# Mutating a minibinder against a DUF3455 domain-containing protein

An arginine on one strand stands out from the prolines, alanines and glycines around this site on a DUF3455 domain-containing protein from Betaproteobacteria. The starting minibinder had 64 residues, forming three helices and a C-terminal loop. All structures and binding effects described here were computed, not measured.

Target sequence: MKRVLVAVAVSLALPVVAQTPEAVTPKGVKPAMTLTGSGPLGYECKNTDGKFAWAGPVPNAKLTDKAGKEVGKYVAGPKWELADGSTVTGKQVATAPGAAGSIPLQLVDASGGTKQFDGVVNIQRINTKGGVAPADVCDAKSVGTKKEVGYSADYVFFKK

Starting binder: QRLMSFEEVLRELYEYMAENPGMSPEEFEALERELLRLALPEDRERLEREFRRIYHMYYLAPFF

This is the structural model for those sequences.
Amino acid sequence: MKRVLVAVAVSLALPVVAQTPEAVTPKGVKPAMTLTGSGPLGYECKNTDGKFAWAGPVPNAKLTDKAGKEVGKYVAGPKWELADGSTVTGKQVATAPGAAGSIPLQLVDASGGTKQFDGVVNIQRINTKGGVAPADVCDAKSVGTKKEVGYSADYVFFKK
Amino acid sequence: QRLMSFEEVLRELYEYMAENPGMSPEEFEALERELLRLALPEDRERLEREFRRIYHMYYLAPFF
Repeated sequence: MKRVLVAVAVSLALPVVAQTPEAVTPKGVKPAMTLTGSGPLGYECKNTDGKFAWAGPVPNAKLTDKAGKEVGKYVAGPKWELADGSTVTGKQVATAPGAAGSIPLQLVDASGGTKQFDGVVNIQRINTKGGVAPADVCDAKSVGTKKEVGYSADYVFFKK
Repeated sequence: QRLMSFEEVLRELYEYMAENPGMSPEEFEALERELLRLALPEDRERLEREFRRIYHMYYLAPFF
């Protein structure tokens, strides 16, 4: 815990260049494509066994390529779908902290990739911005309330 | 020891989390207690709510 006491007064105002943590860096694979996801994450206030929390998030995001063209969507599953019918899904296998106010960085073991996603074995979420659960209180009086929170992130698709 | 603002506490939390990947829920709670002790009194209630949201996001929420 000694590091908690060190950073009380930082006089250097230079931005910290974030590096992708090892915890979400896949091994033995090569980046094949990077898409930017942006849009709403859906939340709903729920009571699960007496514990109130914002359930979700449920993504409904667009995917854009490096030229800024919308090429697909990212939806629940998780599932990445491109306009040409390419699809891929997977399971999260690791996370790392994002910037304050941002959803976590993530590593996915990918499966079922078709077309442009054929051979994709990992998907990495980085450069996350926003998307965290609403600050609004979730309690018995607000159960069933739905909220949308904007986010963006980069998704890197890896092949062997 | 100078007390920390809301923003300073959150920055310290995220820096610690980045340096300590795989931190357990119990370790997070211990860090939360220490950081709240160092926080300005007027920020503590707001920070407690923020820590609960972060805890939920990293330890309880299903993945997407």

Each design was compared with the baseline, the best design up to that point. Mutated residues belong to the binder, and the residues they touch belong to the target.

## Y58W

Y58, in helix 3, lay against P97 and P104 and hydrogen-bonded to the G98 backbone. With Y58W, predicted binding came out far weaker than for the baseline. No reliable pose emerged, perhaps because the bulkier indole could not reproduce the bond from the tyrosine hydroxyl.

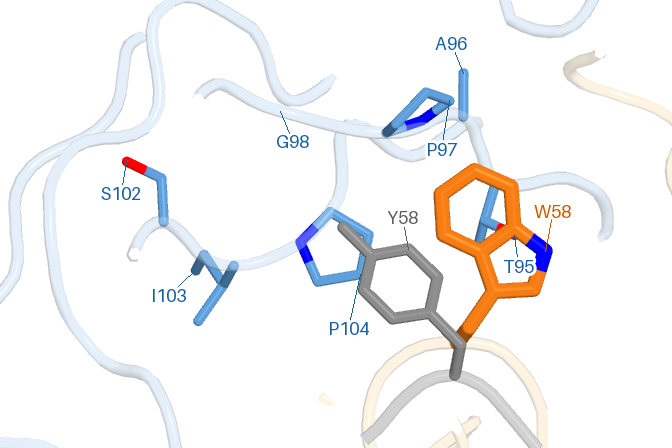
Y58W near target P97, G98 and P104, with the old side chain gray, the new one orange and target residues blue. The close-ups each come from a single predicted structure, whose polar contacts are dashed; the text goes by what most predictions agree on, which may be fewer bonds.

## R53F

R53, in helix 3, touched A135 and hydrogen-bonded to the backbone of A133 and P134. The modelled effect of R53F was a looser hold. The binder's placement became uncertain, plausibly because phenylalanine offers backbone carbonyls no hydrogen-bond donor.

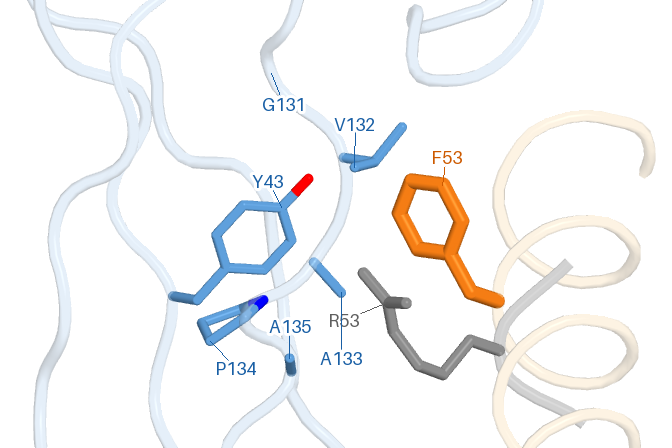
R53F beside target A133, P134 and A135.

## E27L

E27, in helix 2, only grazed M1. With E27L applied, binding was predicted to be maintained. Leucine found no lasting partner, suggesting a peripheral position. Elsewhere, binder R53 gained packing with P134, and binder L38 left target L5.

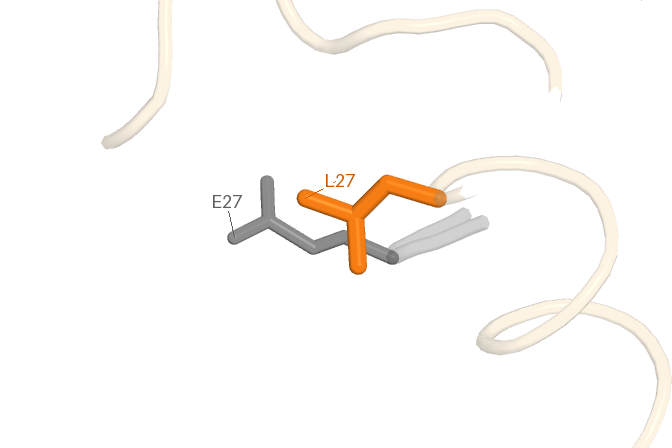
E27L, with no target residue close enough to draw.

## E12L/Y14M

In helix 1, E12 touched V4, and Y14 lay along G98, A99 and A100. Following E12L/Y14M, the binder was expected to bind about as tightly as the baseline. L12 made no consistent contact, M14 met P97 and A100, and binder L38 lost target L5. Both mutations may have been tolerated, or their effects may have cancelled.

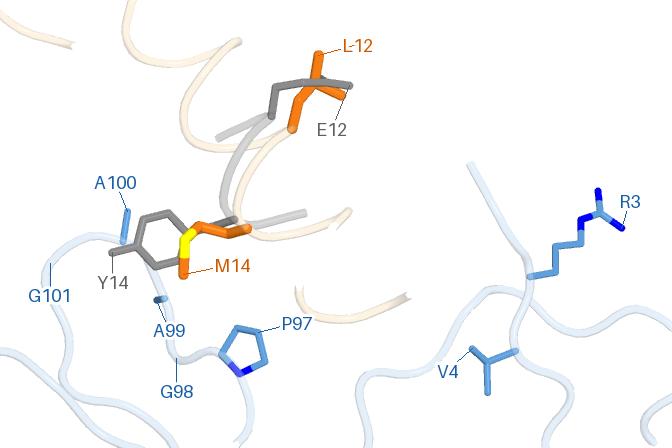
E12L/Y14M with target V4 and the P97–G101 loop.

## F63D

F63, in the C-terminal loop, rested on Q92. F63D made for a better predicted binder and became the baseline. Aspartate kept that contact and added a hydrogen bond to the Q92 backbone, which probably outweighed losing the ring. Binder L38 again let go of target L5.

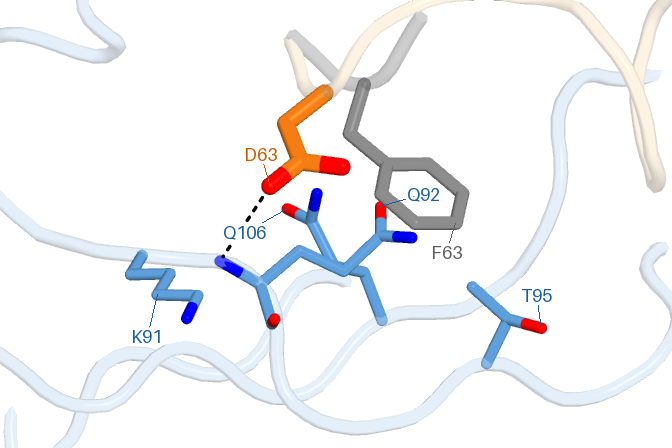
F63D near target K91 and Q92.

## Y58L

Y58 still joined P97 and P104 to its hydrogen bond with G98. With Y58L, computed binding came out far weaker. No dependable pose was found. A smaller side chain fared as poorly as a larger one had, suggesting that the ring and hydroxyl mattered more than hydrophobicity alone.

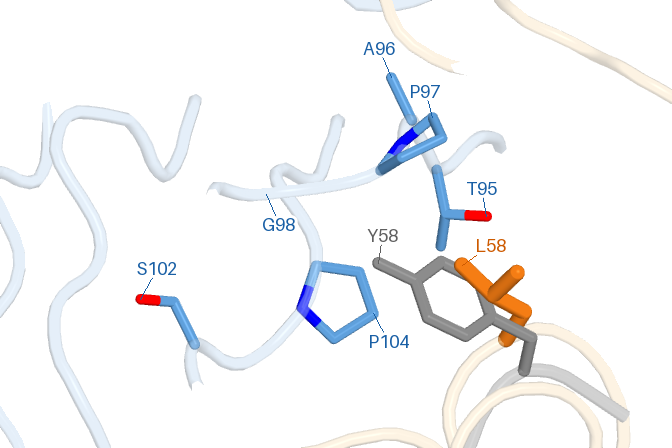
Y58L beside target P97, G98 and P104.

## Y14W

Y14 covered the loop residues G98, A99 and A100. Y14W greatly loosened the modelled hold. Tryptophan touched P97 and A100, and binder F64 gained P59. Methionine at 14 had met the same partners without an evident penalty, so the contacts do not explain the drop; the indole may have been too bulky or rigid.

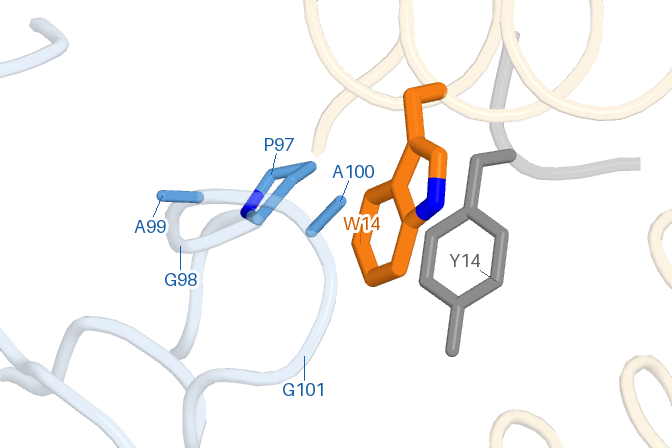
Y14W along target P97–G101.

## M17L/F64W

M17, in helix 1, touched P97. The terminal F64 sat among P57, I103 and R125, its backbone hydrogen-bonded to Y74, Q106 and R125. With M17L/F64W applied, predicted binding was sharply reduced. The complex had no trustworthy pose. Tryptophan may have crowded the pocket, but neither mutation was tested alone.

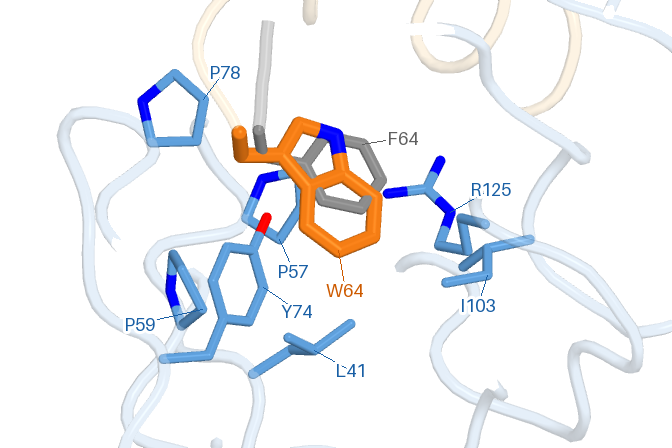
F64W among target P57, Y74, I103 and R125.

## P62W

P62, in the C-terminal loop, rested against G56. Following P62W, the binder was expected to hold about as tightly as before. Tryptophan only brushed P78 and Q92. Binder D63 traded Q92 for a backbone bond with G77, and F64 lost its Y74 bond, while binder H56 bonded to the G56 backbone and Y58 reached T95. Gains and losses apparently balanced, and the baseline stayed.

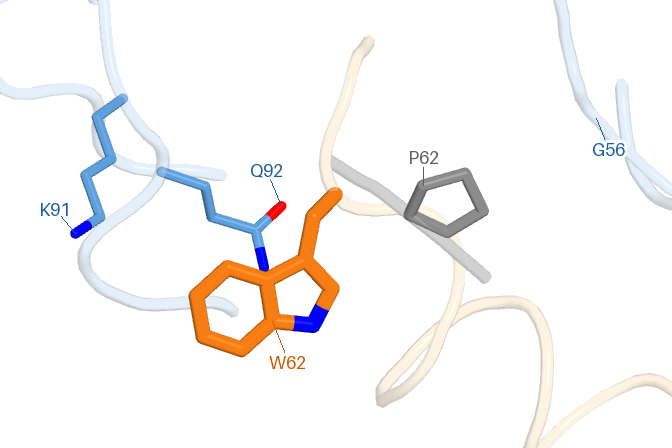
P62W near target G56, K91 and Q92.

## F64L

The F64 ring lay against P57, I103 and R125. F64L made for a worse predicted binder. The pose moved, and leucine touched L41, P59 and Y74 besides the old partners. However, its backbone lost the Q106 bond, and binder D63 lost Q92. An aromatic ring probably seated the tail better for those hydrogen bonds.

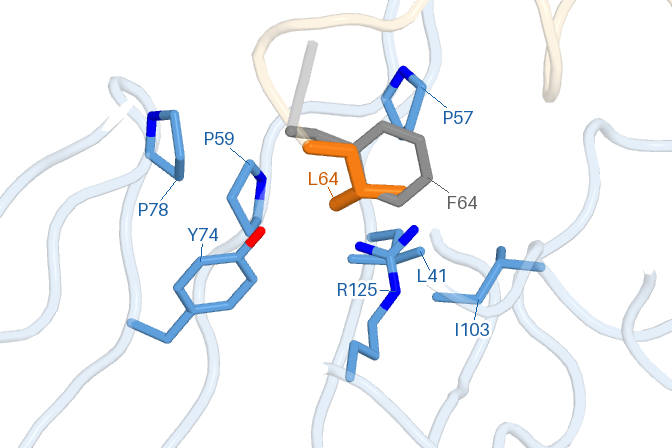
F64L among target L41, P57, P59, Y74, I103 and R125.

## Y58W with D63 present

Y58, touching P97 and P104 and bonded to G98, was mutated to tryptophan again, now in the F63D baseline. Predicted binding came out far weaker. This time a pose formed, with W58 against T95, A96, P97 and P104, and binder R53 against P134. The G98 bond was gone, as was the bond from binder D63 to Q92, and broader packing seemingly could not compensate.

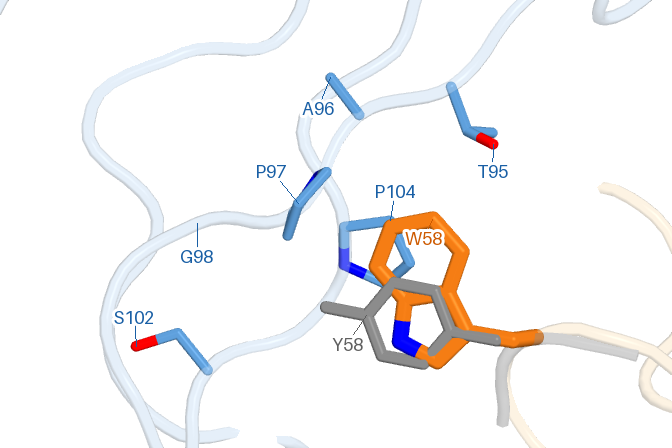
Y58W beside target T95–G98 and P104.

## F64Y

F64 filled the pocket at P57, I103 and R125. F64Y left the modelled hold neither tighter nor looser. Tyrosine kept those partners, reached P59, and preserved the backbone bonds to Y74, Q106 and R125. The pocket appeared to accept the hydroxyl without rewarding it, and phenylalanine stayed.

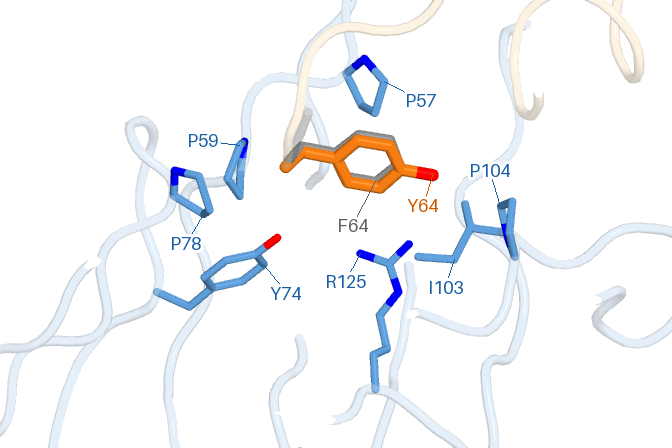
Y in place of F64 among target P57, P59, I103 and R125.

## D63E

D63 touched Q92 and hydrogen-bonded to its backbone. With D63E applied, computed binding was reduced. The binder shifted, and E63 left Q92 for a backbone-to-backbone bond with G77. Binder H56 gained a bond to G56, and F64 gained P59. Since the charge was unchanged, the extra methylene likely spoiled the geometry.

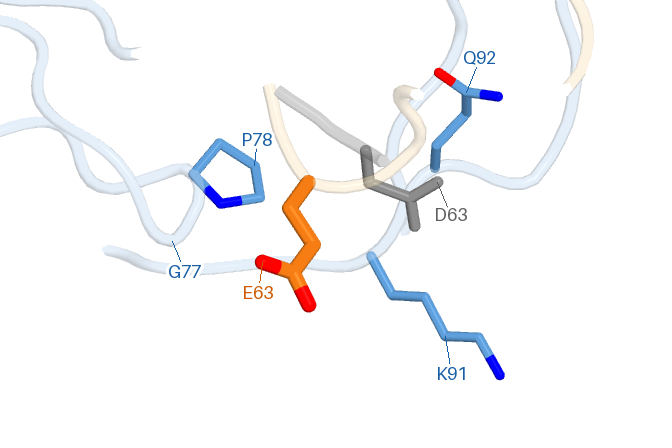
D63E near target G77, K91 and Q92.

## D63Q

The same aspartate, bonded to the Q92 backbone, was next replaced by a neutral amide. Following D63Q, the binder was expected to bind less tightly. Glutamine touched Q92 without the hydrogen bond, again suggesting that a short acceptor suited this spot.

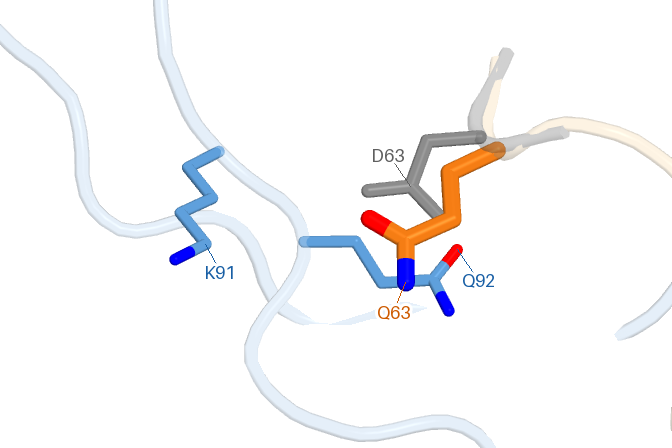
D63Q beside target K91 and Q92.

## A18D

A18, in helix 1, lay at the fringe of P97. A18D made for a worse predicted binder. Aspartate's contact was just as faint, but the pose moved. The contacts give no clear cause, though a charge beside nonpolar proline may have been unwelcome.

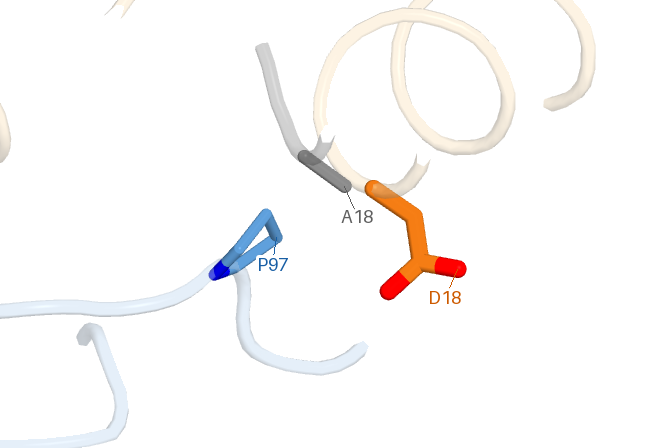
A18D near target P97.

## M57L

Binder M57, in helix 3, touched I103 and P104. With M57L, predicted binding came out stronger, and this design became the baseline. Leucine kept P104 and exchanged I103 for target P57 and V132, while binder H56 bonded to the backbone of target G56. The branched, less flexible side chain probably fitted this hydrophobic patch better.

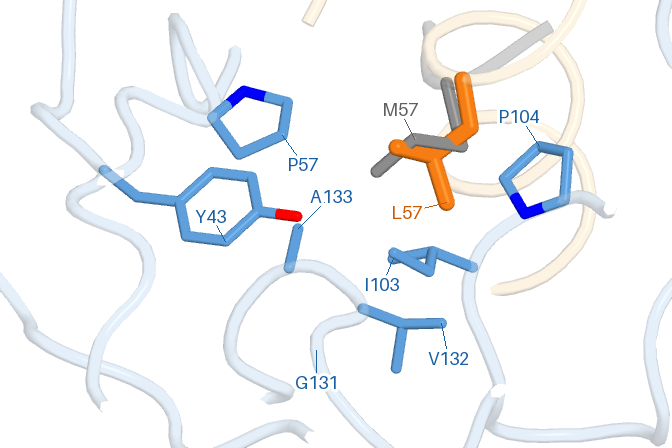
M57L among target P57, I103, P104 and V132.

## E27Q

E27 had no persistent target contact in this baseline. E27Q left the computed hold about the same and was not kept. Glutamine also found no partner, consistent with a position outside the interface.

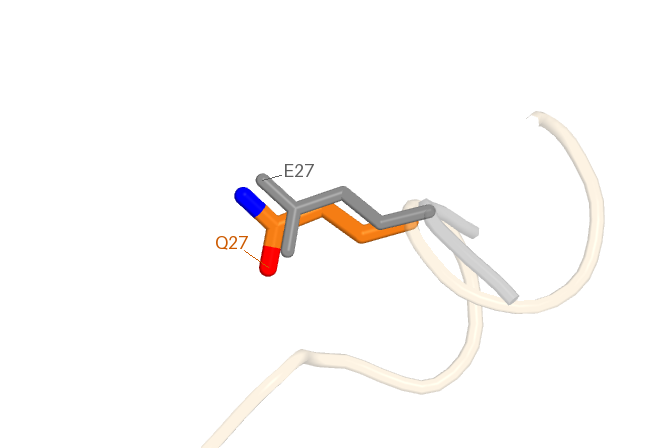
E27Q, with no target residue near enough to show.

## L10I/P21V

L10, in helix 1, had no regular partner, and P21, in the following loop, skimmed A23. With L10I/P21V applied, predicted binding was enhanced, and both mutations were kept. I10 lightly touched A100, while V21 settled against A96 and P97. That added nonpolar packing is a plausible cause, but the pair was never separated.

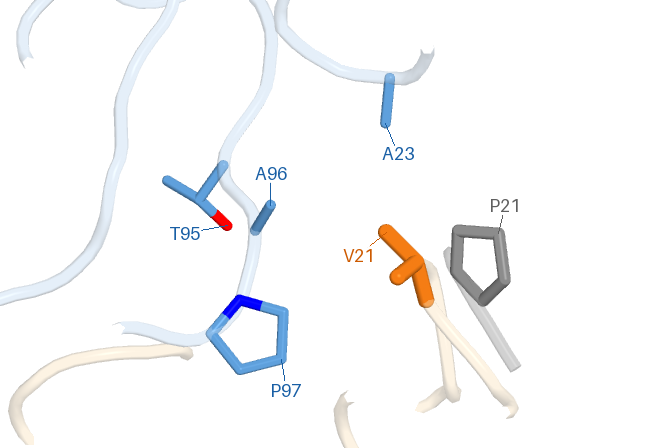
P21V near target A23, A96 and P97.

## The final design

The best design overall carried L10I/P21V/M57L/F63D. It was predicted to bind far better than the start, with a confidently modelled interface.

Final binder: QRLMSFEEVIRELYEYMAENVGMSPEEFEALERELLRLALPEDRERLEREFRRIYHLYYLAPDF

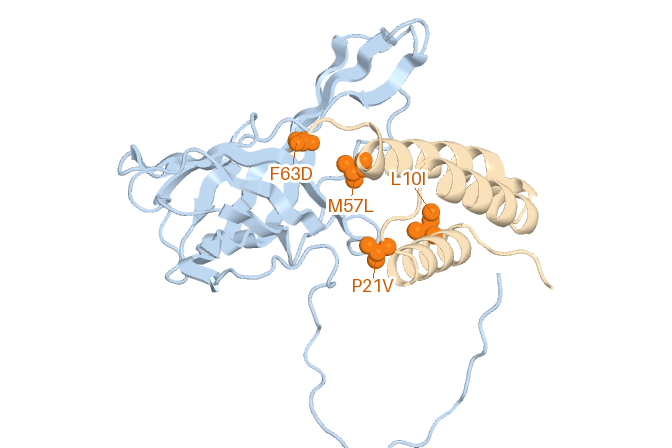
The final complex, with the target pale blue, the binder pale orange and side chains that differ from the start as orange spheres.

## What this target wants from a binder

The predictions favored nonpolar packing around the target's prolines, combined with well-placed hydrogen bonds to its backbone. Binder position 58 needed tyrosine, against P97 and P104 and bonded to G98. Position 64 suited phenylalanine or tyrosine, with its backbone held by target Y74, Q106 and R125. Aspartate did best at 63, bonded to Q92, and leucine beat methionine at 57. Arginine beat phenylalanine at 53, although its hydrogen bonds were absent from the final model. Binder Y14, M17 and V21 covered the target's A96–A100 stretch, with V21 supported only alongside I10.

The predictions disfavored tryptophan at 14 or 58, leucine at 58 or 64, longer polar side chains at 63, and aspartate at 18. Tryptophan at 64 remained suspect but was never isolated, while the mutations at 27 and 62 made little predicted difference.